# Fitting a minibinder to a bacterial YjbQ family protein

A tyrosine on one of the target's helices is the landmark of this site, with a methionine and a valine adding nonpolar surface and charged loops lying alongside. The target is a bacterial YjbQ family protein, and the binder was a 66-residue miniprotein.

Target sequence: MKTKTKKIEFKAEKKIEKIEFTTEKQVDFLDVTDRIEEFIESTGIKDGLVNVFSPHTTSSIIINHNEEMLKQDLMRVLYKLIPVDERYAHDMFELTNKTKSDGRSNGHSHCKVMLLGSSESIPLEDGAMLLGEKQSIFFVELDGARKRSFYVQVLGG

Starting binder: SILNGRSPEEVIELLYAGELEADKDSIYEVFQAIKEEYSALGDFNKMDELLVQAKDYAYANKIPYQ

In silico complex, binder last:
């Protein structure tokens, strides 16, 4: 297969921050909306796009409703679709190659990230993300407890 | 039964402390006890936490499980 490249240059104002923290549970839905809004305000950018990205293969970024019973339903559905106690080939690698593994049986966590995704993009207008009233941005821990980070990038003009 | 009147969480603690040993059948029993107890309570975060701990123990000790 051959490919061709065409450069189309585009310049936009941008700011990016890495937000670091430690998660406390094996699975957790951490509402990071307010922290992201704090960064957006600090940038002075009023209109554009906000990108939120998890640079981990066992954590995710999603948008959903911040309600405790719903979080339990989300965890239940994730277990039903991708059971922890299932056999994953990745876990067999961990068993047979201890010198190159982190010692965690986390194949289920990687599979869950494939389903949930690693990023969200939100329109920014007049200094505010265009989130609905019931939309929160979650950092989803799927293999905690761990030191974690995510990026917030604001693109605009 | 590896449970012997204990909760599955207590059994996991004893396994990690080296005060109990598990085999294929007993580790399967622990998995089933975790699922039964914590799904009935609706505590799926705790269920996943304990399942991961039991799975990690089995892999570290080369115990096959179903």
């Amino acid at each position: 297969m051959k490919t061709k490249t065409k450069k189309i240059e585009f310049k936009a104002e941008k700011k990016i921050e890495k937000i670091e923290f430690t998660t406390e549970k094996q699975v957790d839905f951490l509402d990071v909306t307010d922290r992201i809004e704090e960064f957006i305000e600090s940038t002075g950018i009023k209109d554009g796009l906000v990108n939120v990205f998890s640079p981990h293969t066992t954590s995710s970024i999603i948008i959903n409703h911040n309600e405790e019973m719903l979080k339990q339903d989300l965890m239940r559905v994730l277990y039903k679709l991708i059971p922890v106690d299932e056999r994953y080939a990745h876990d067999m690698f961990e068993l047979t190659n201890k010198t190159k593994s982190d010692g965690r049986s986390n194949g289920h966590s990687h599979c869950k990230v494939m389903l949930l995704g690693s990023s969200e993009s939100i329109p920014l207008e007049d200094g505010a993300m265009l989130l609905g009233e019931k939309q929160s941005i979650f950092f989803v821990e799927l293999d905690g407890a761990r030191k974690r980070s995510f990026y917030v990038q604001v693109l605009g003009g | 039964s590896i449970l012997n009147g204990r909760s599955p969480e207590e059994v996991i603690e004893l396994l990690y402390a080296g005060e109990l040993e598990a085999d294929k059948d007993s580790i399967y029993e622990v998995f089933q006890a975790i699922k039964e107890e914590y799904s009935a309570l609706g505590d799926f975060n705790k269920m996943d936490e304990l399942l991961v701990q039991a799975k990690d123990y089995a892999y570290a000790n080369k115990i096959p499980y179903q």

All structures here were predicted, and every binding outcome was computed from them, not measured.

The starting binder laid its third helix across the site, with Met47 and Leu51 against that tyrosine, the target's Tyr79. Each mutant below was made from the best design so far, called the reference, and compared with it. All changes were to the binder.

## 1. Glu49Asp/Lys55Arg

Glu49Asp/Lys55Arg ranked lower than the starting design and gave no reliable model of the complex. In the reference, Glu49 lay against the target's Gln26. Lys55, also on helix 3, hydrogen-bonded to the backbone of target residues Val84 and Glu86 and formed a salt bridge with Asp91. Arginine kept the charge, but its broad, flat tip may have fitted those partners less well.

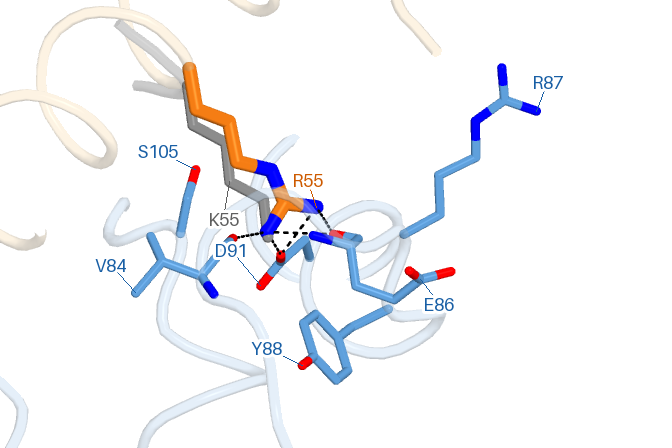
Lys55Arg near target residues Val84, Glu86 and Asp91, with the old side chain gray, the new one orange and the target's residues blue. Throughout, dashed lines are the polar contacts of just the one model drawn; the text counts only contacts that most of the models share.

## 2. Phe44Leu/Lys55Asn

Phe44Leu/Lys55Asn was predicted to bind worse, and its placement was uncertain. Phe44, at the start of helix 3, had covered the target's Met75 and Arg76. Leucine offered less surface, while asparagine lacked lysine's reach and charge, so either change could have mattered.

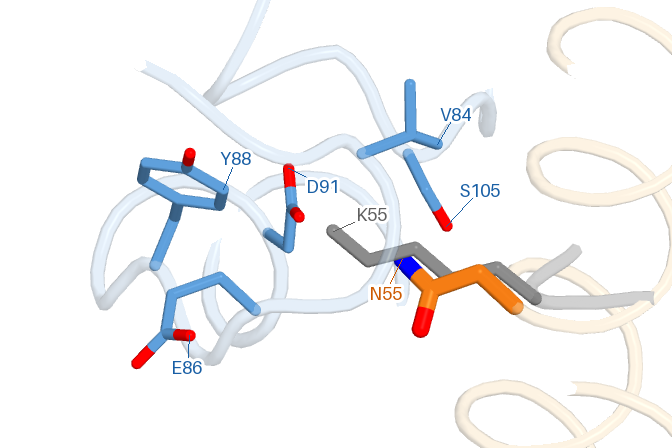
Lys55Asn with the target's Val84, Glu86 and Asp91.

## 3. Glu13Asp/Tyr59Leu

With Glu13Asp/Tyr59Leu, predicted affinity rose. Position 13, on helix 1, made no lasting contact before or after. Late in helix 3, Tyr59 had rested on the target's Asp91 and Ser105, whereas leucine met its Leu95, a plausible gain from pairing nonpolar side chains. The binder's Asn45 also picked up the target's Lys25. Both changes entered the reference.

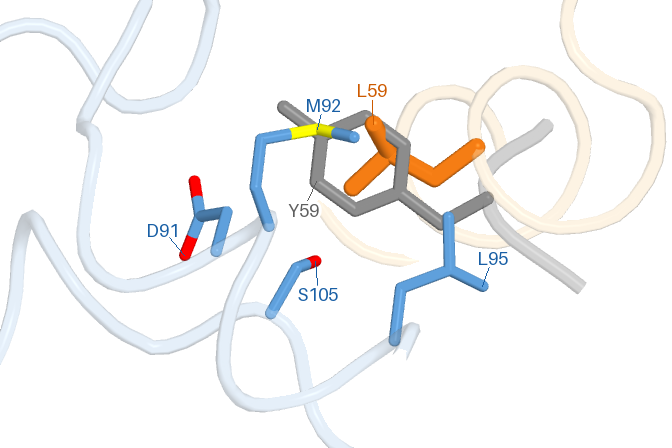
Tyr59Leu among target residues Asp91, Met92, Leu95 and Ser105.

## 4. Phe44Tyr/Lys55Arg/Tyr65Trp

Phe44Tyr/Lys55Arg/Tyr65Trp ranked far lower. Tyr44 retained most of phenylalanine's contacts. Arg55 still paired with the target's Asp91 but lost the hydrogen bond to the Glu86 backbone. In the binder's tail, Trp65 gave up its own bond to that residue for bonds to the target's Asp85 and Arg87. Losing hold of Glu86 may have contributed.

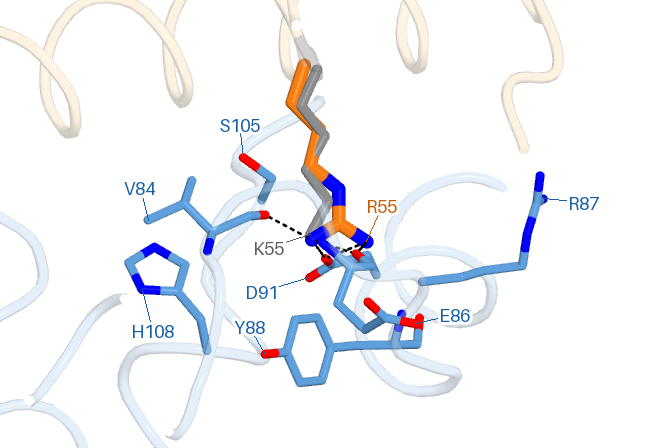
Lys55Arg beside the target's Val84, Glu86, Asp91 and His108.

## 5. Asp43Leu/Met47Ile/Asp48Glu

Asp43Leu/Met47Ile/Asp48Glu was predicted to destabilize the complex considerably. Ile47 still met the target's Tyr79, and Glu48 preserved the salt bridge to its Lys112. Just before helix 3, position 43 lost a faint contact with the target's Gln72, and the binder's Phe44 lost its backbone hydrogen bond to that residue. These small shifts did not explain so large a drop.

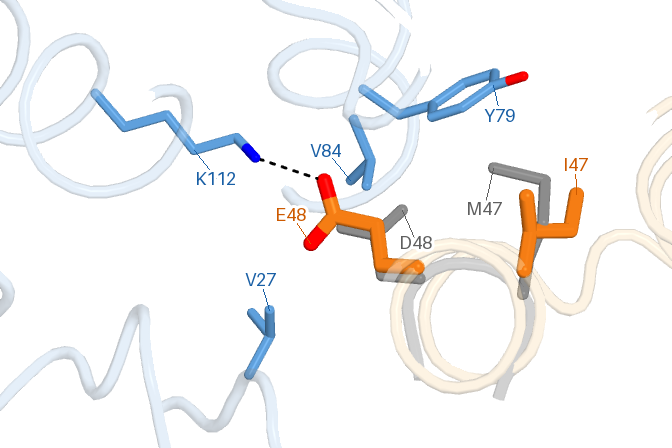
Asp48Glu and Met47Ile with target residues Val27, Tyr79, Val84 and Lys112.

## 6. Asn45Pro/Lys55Ala

Predicted affinity fell steeply with Asn45Pro/Lys55Ala. Asn45, early in helix 3, had hydrogen-bonded to the target's Val27 backbone, whereas proline only leaned on its Gln72 and Met75. Ala55 made a backbone bond to the target's Ser105 but lost lysine's hydrogen bonds and salt bridge. New packing elsewhere apparently could not replace these polar links.

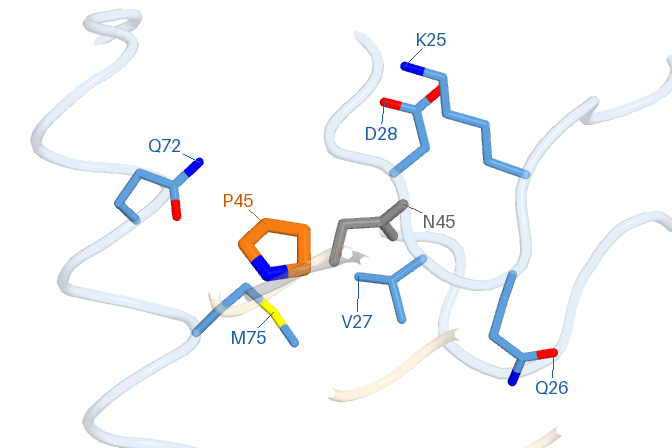
Asn45Pro near the target's Lys25, Val27, Gln72 and Met75.

## 7. Gly42Glu/Phe44Leu

The Gly42Glu/Phe44Leu mutant ranked lower. Glu42, in the loop before helix 3, only grazed the target's Gln72, as glycine had. Leu44 stayed on the target's Met75 and Arg76 but let go of Gln72. A smaller side chain may have covered this patch less well, or the loop may have needed glycine's flexibility.

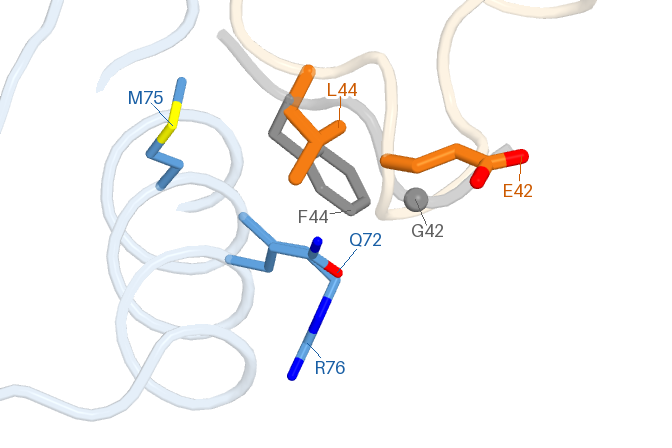
Phe44Leu and Gly42Glu facing the target's Gln72, Met75 and Arg76.

## 8. Lys35Met/Asp48Met

Lys35Met/Asp48Met was predicted to bind much worse, and no dependable arrangement emerged. Lys35, on helix 2, had formed a salt bridge with the target's Asp85, and Asp48 another with its Lys112. Methionine could supply nonpolar contact but neither charge, which probably left both target residues without a partner.

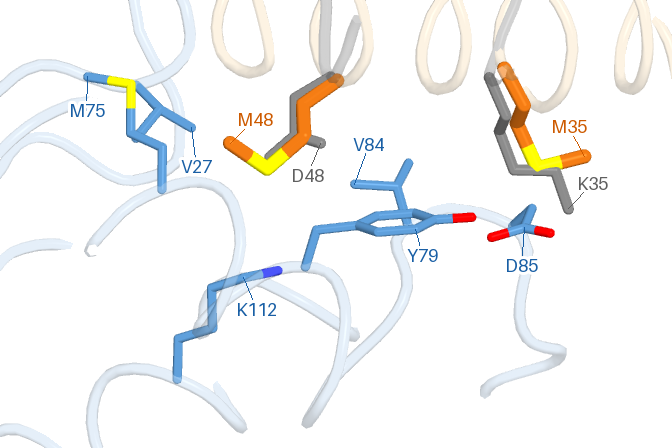
Asp48Met and Lys35Met with target residues Tyr79, Val84, Asp85 and Lys112.

## 9. Phe44Trp/Leu59Val/Gln66Arg

Phe44Trp/Leu59Val/Gln66Arg lowered predicted affinity. Trp44 covered the target's Met75 and Arg76 but lost Gln72, so the larger ring found no new partner. The shorter Val59 still reached the target's Leu95, and the binder's terminal residue traded a glancing contact with Asp85 for one with Arg87. The contacts identified no clear cause.

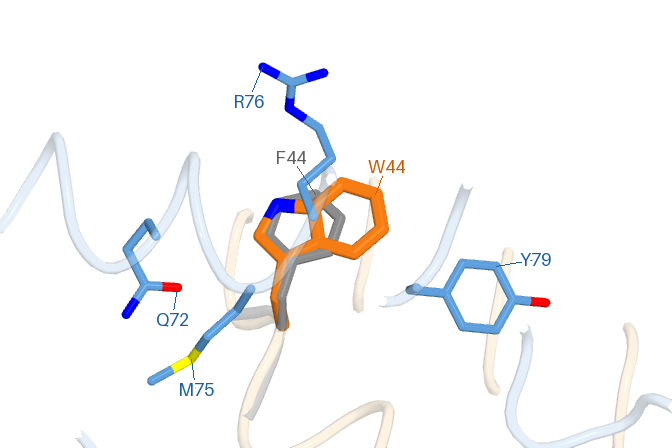
Phe44Trp beside the target's Gln72, Met75, Arg76 and Tyr79.

## 10. Phe44Tyr/Asp48Glu/Glu49Tyr

Phe44Tyr/Asp48Glu/Glu49Tyr was predicted to bind better. Tyr44 stayed on the target's Met75 and Arg76, though it lost Gln72. The longer Glu48 kept the bridge to the target's Lys112 and added packing against Tyr79. Tyr49 settled on the target's Gln26, which glutamate had only brushed, and the binder's Asn45 gained a hydrogen bond to that residue's backbone.

Tyr44 and Glu48 had each appeared in a much lower-ranked mutant, showing how hard it is to judge a change apart from its companions. All three changes were carried forward.

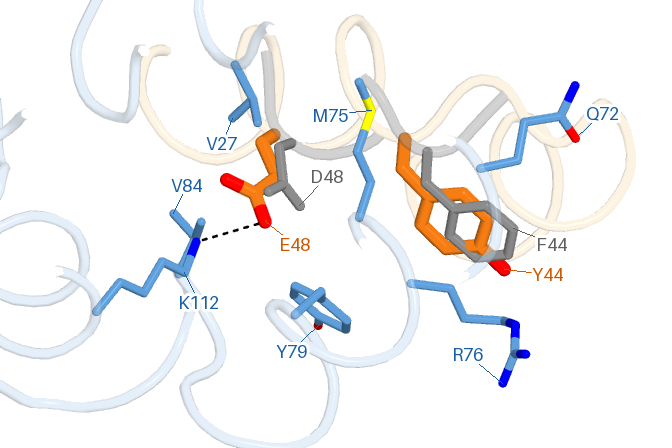
Asp48Glu and Phe44Tyr with the target's Met75, Arg76, Tyr79 and Lys112.

## 11. Tyr44Glu/Glu48Asp/Leu59Gly

Tyr44Glu/Glu48Asp/Leu59Gly ranked far lower, with no trustworthy binding geometry. It removed the ring over the target's Met75 and the side chain against its Leu95, and glycine also tends to weaken helices. Those losses seemed likelier causes than Asp48, which earlier references had accommodated.

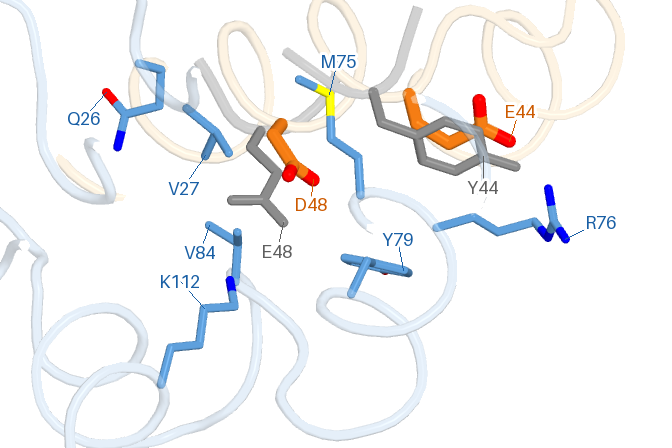
Glu48Asp and Tyr44Glu near target residues Met75, Arg76, Tyr79 and Lys112.

## 12. Glu48Lys/Leu51Asp

For Glu48Lys/Leu51Asp, predicted affinity dropped sharply, and the binder could not be placed with confidence. Lysine replaced the acidic partner of the target's Lys112 with a like charge. Aspartate replaced a mid-helix leucine that had nestled against the target's Tyr79 and Val84. Charge repulsion and burial of an acid were both plausible penalties.

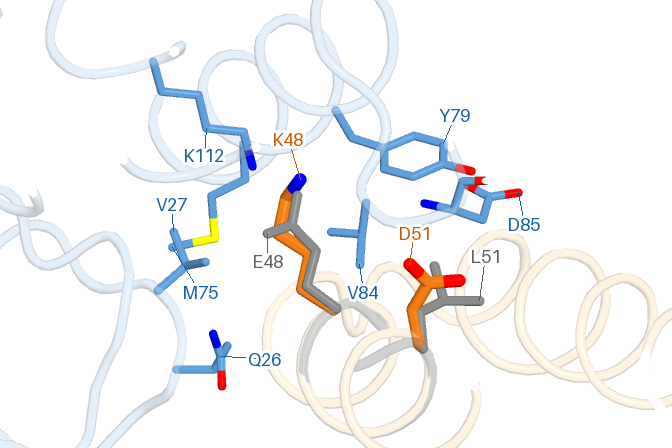
Glu48Lys and Leu51Asp laid onto the earlier design's pose, with the target's Tyr79, Val84 and Lys112.

## 13. Tyr49Thr/Tyr65His/Gln66Tyr

Tyr49Thr/Tyr65His/Gln66Tyr was predicted to bind worse. The small Thr49 scarcely reached the target's Gln26, and the binder's Asn45 lost its hydrogen bond there. In the tail, His65 only skimmed the target's Arg87, while Tyr66 lost glutamine's bond to the Asp85 backbone. The grip seemed to loosen in both places.

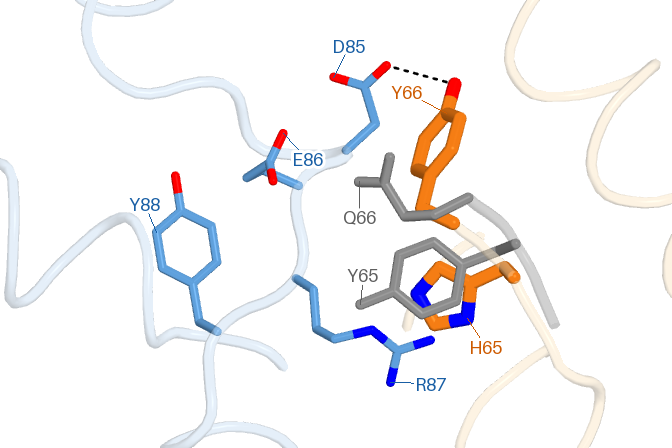
Gln66Tyr and Tyr65His along the target's Asp85, Glu86, Arg87 and Tyr88.

## 14. Glu48Ala/Lys55Leu

Glu48Ala/Lys55Leu ranked well below the reference. Alanine lost the bridge to the target's Lys112 and most of glutamate's packing. Leu55 lay against the target's Val84, Asp85 and Ser105, but its side chain could neither donate hydrogen bonds nor pair with Asp91. Nonpolar contact appeared a poor substitute for these charges.

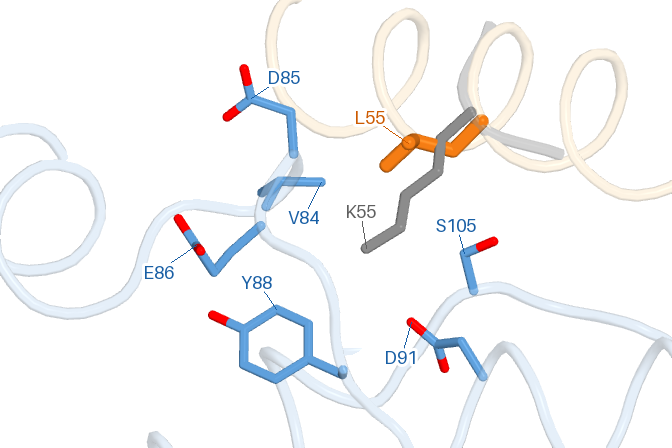
Lys55Leu among the target's Val84, Asp85, Asp91 and Ser105.

## 15. Phe31Glu/Leu41Ile

Phe31Glu/Leu41Ile was predicted to stabilize the complex. Neither helix 2 position had made a persistent contact. Ile41 now brushed the target's Gln72, and Glu31 sat near its Asp85, a pairing of like charges that would normally be unfavorable. The binder's Leu59 added packing on the target's Met92, so the benefit may have been indirect; the changed residues' own contacts did not explain it. This mutant became the reference.

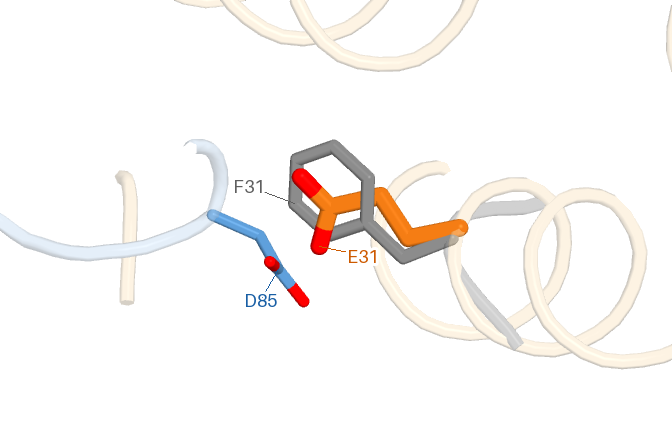
Phe31Glu near the target's Asp85.

## 16. Met47Leu/Lys62Glu

Met47Leu/Lys62Glu left predicted affinity about the same. Leucine, similar to methionine in size and nonpolar character, kept the contact with the target's Tyr79. That ring gained the binder's Tyr44 as a neighbor but lost Lys35. Position 62, in the loop after helix 3, stayed clear of the target. The reference was retained.

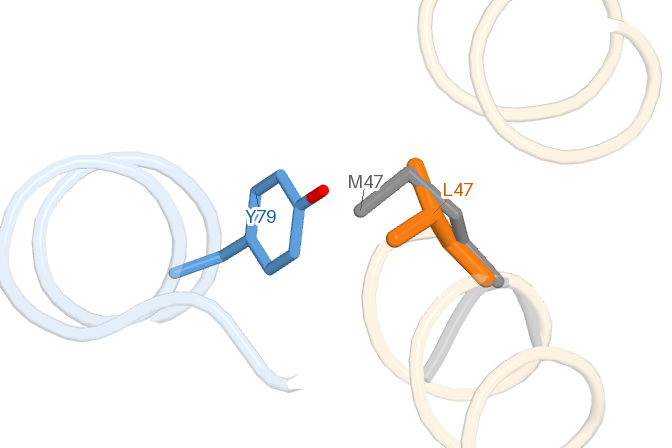
Met47Leu against the target's Tyr79.

## 17. Val30Ile/Met47Leu/Lys62Glu

Val30Ile/Met47Leu/Lys62Glu ranked about level with the reference, and Leu47 again sat on the target's Tyr79. This mutant differed from the previous one only at position 30 on helix 2, where neither valine nor isoleucine engaged the target, suggesting that the extra carbon mattered little. None of the changes was kept.

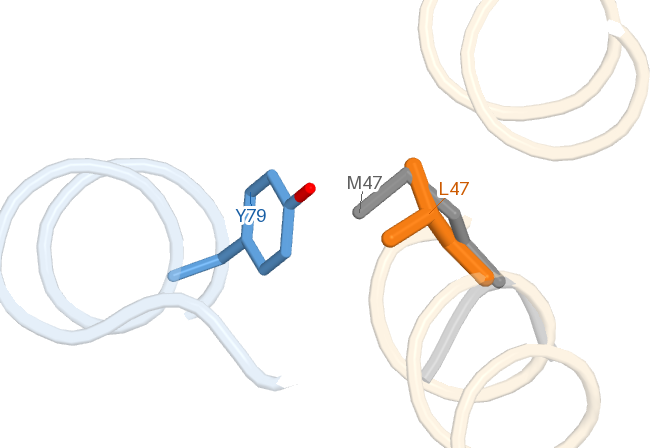
Met47Leu with target residue Tyr79.

## 18. Met47Asn/Tyr65Lys

Met47Asn/Tyr65Lys was predicted to bind far worse. The short, polar Asn47 made only slight contact with the target's Tyr79, probably leaving the ring less well covered. Lys65 exchanged a backbone hydrogen bond with the target's Arg87 for a bond to the Asp85 backbone. The binder's Asp56 and Leu59 also lost packing on the target's Arg104 and Met92, respectively.

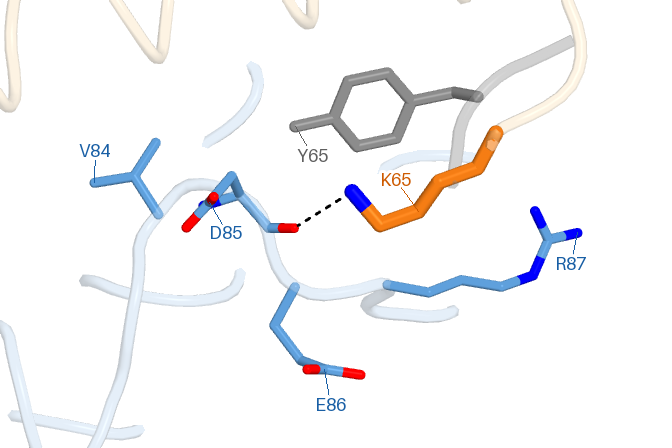
Tyr65Lys beside the target's Val84, Asp85, Glu86 and Arg87.

## 19. Lys35Phe/Met47Trp

Lys35Phe/Met47Trp greatly reduced predicted affinity, and the modelled complex was unreliable. Both original side chains had lain against the target's Tyr79, with Lys35 also bridging to its Asp85. Two bulky rings may have crowded the tyrosine, and phenylalanine could not supply the charge.

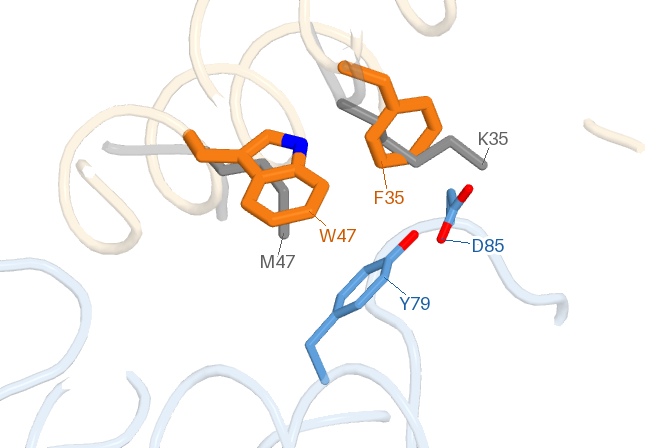
Lys35Phe and Met47Trp with the target's Tyr79 and Asp85.

## The final design

The best design was mutant 15, which carried Glu13Asp/Phe31Glu/Leu41Ile/Phe44Tyr/Asp48Glu/Glu49Tyr/Tyr59Leu relative to the start. It ranked far higher than the starting binder, and its interface was predicted with confidence.

Final binder: SILNGRSPEEVIDLLYAGELEADKDSIYEVEQAIKEEYSAIGDYNKMEYLLVQAKDYALANKIPYQ

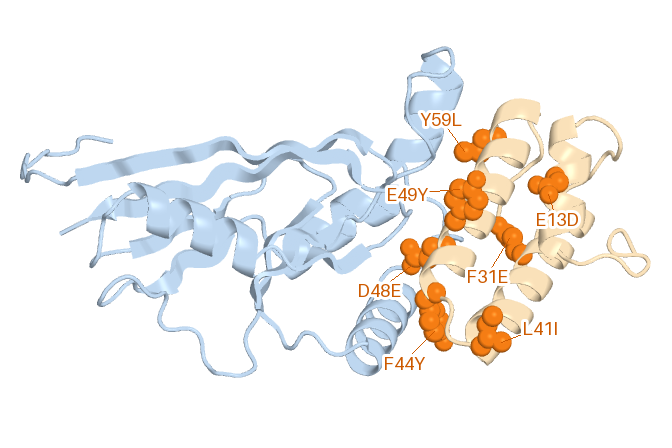
The final complex, with the target pale blue, the binder pale orange and side chains that differ from the start as orange spheres.

## What this target wants from a binder

The predictions favored a helix combining nonpolar packing with well-placed charges, although changes came in groups and individual roles remain inferences. At the center, they favored methionine or leucine at binder position 47 and leucine at 51, against the target's Tyr79. On the flanks, they favored phenylalanine or tyrosine at 44 over the target's Met75 and Arg76, tyrosine at 49 on its Gln26, and leucine at 59 against its Met92 and Leu95.

Among the charges, they favored Lys35 opposite the target's Asp85, an acid at 48 opposite its Lys112, and Lys55 reaching its Asp91 and the backbone of Val84 and Glu86. Every mutant that replaced Lys55 ranked lower, even with arginine. The binder's Asn45, Asp56 and Tyr65 added hydrogen bonds to the target's loops and appear worth keeping.

The predictions argued against removing or reversing those charges, placing polar or very bulky residues at 47, putting an acid at 44 or 51, and introducing proline at 45 or glycine at 59.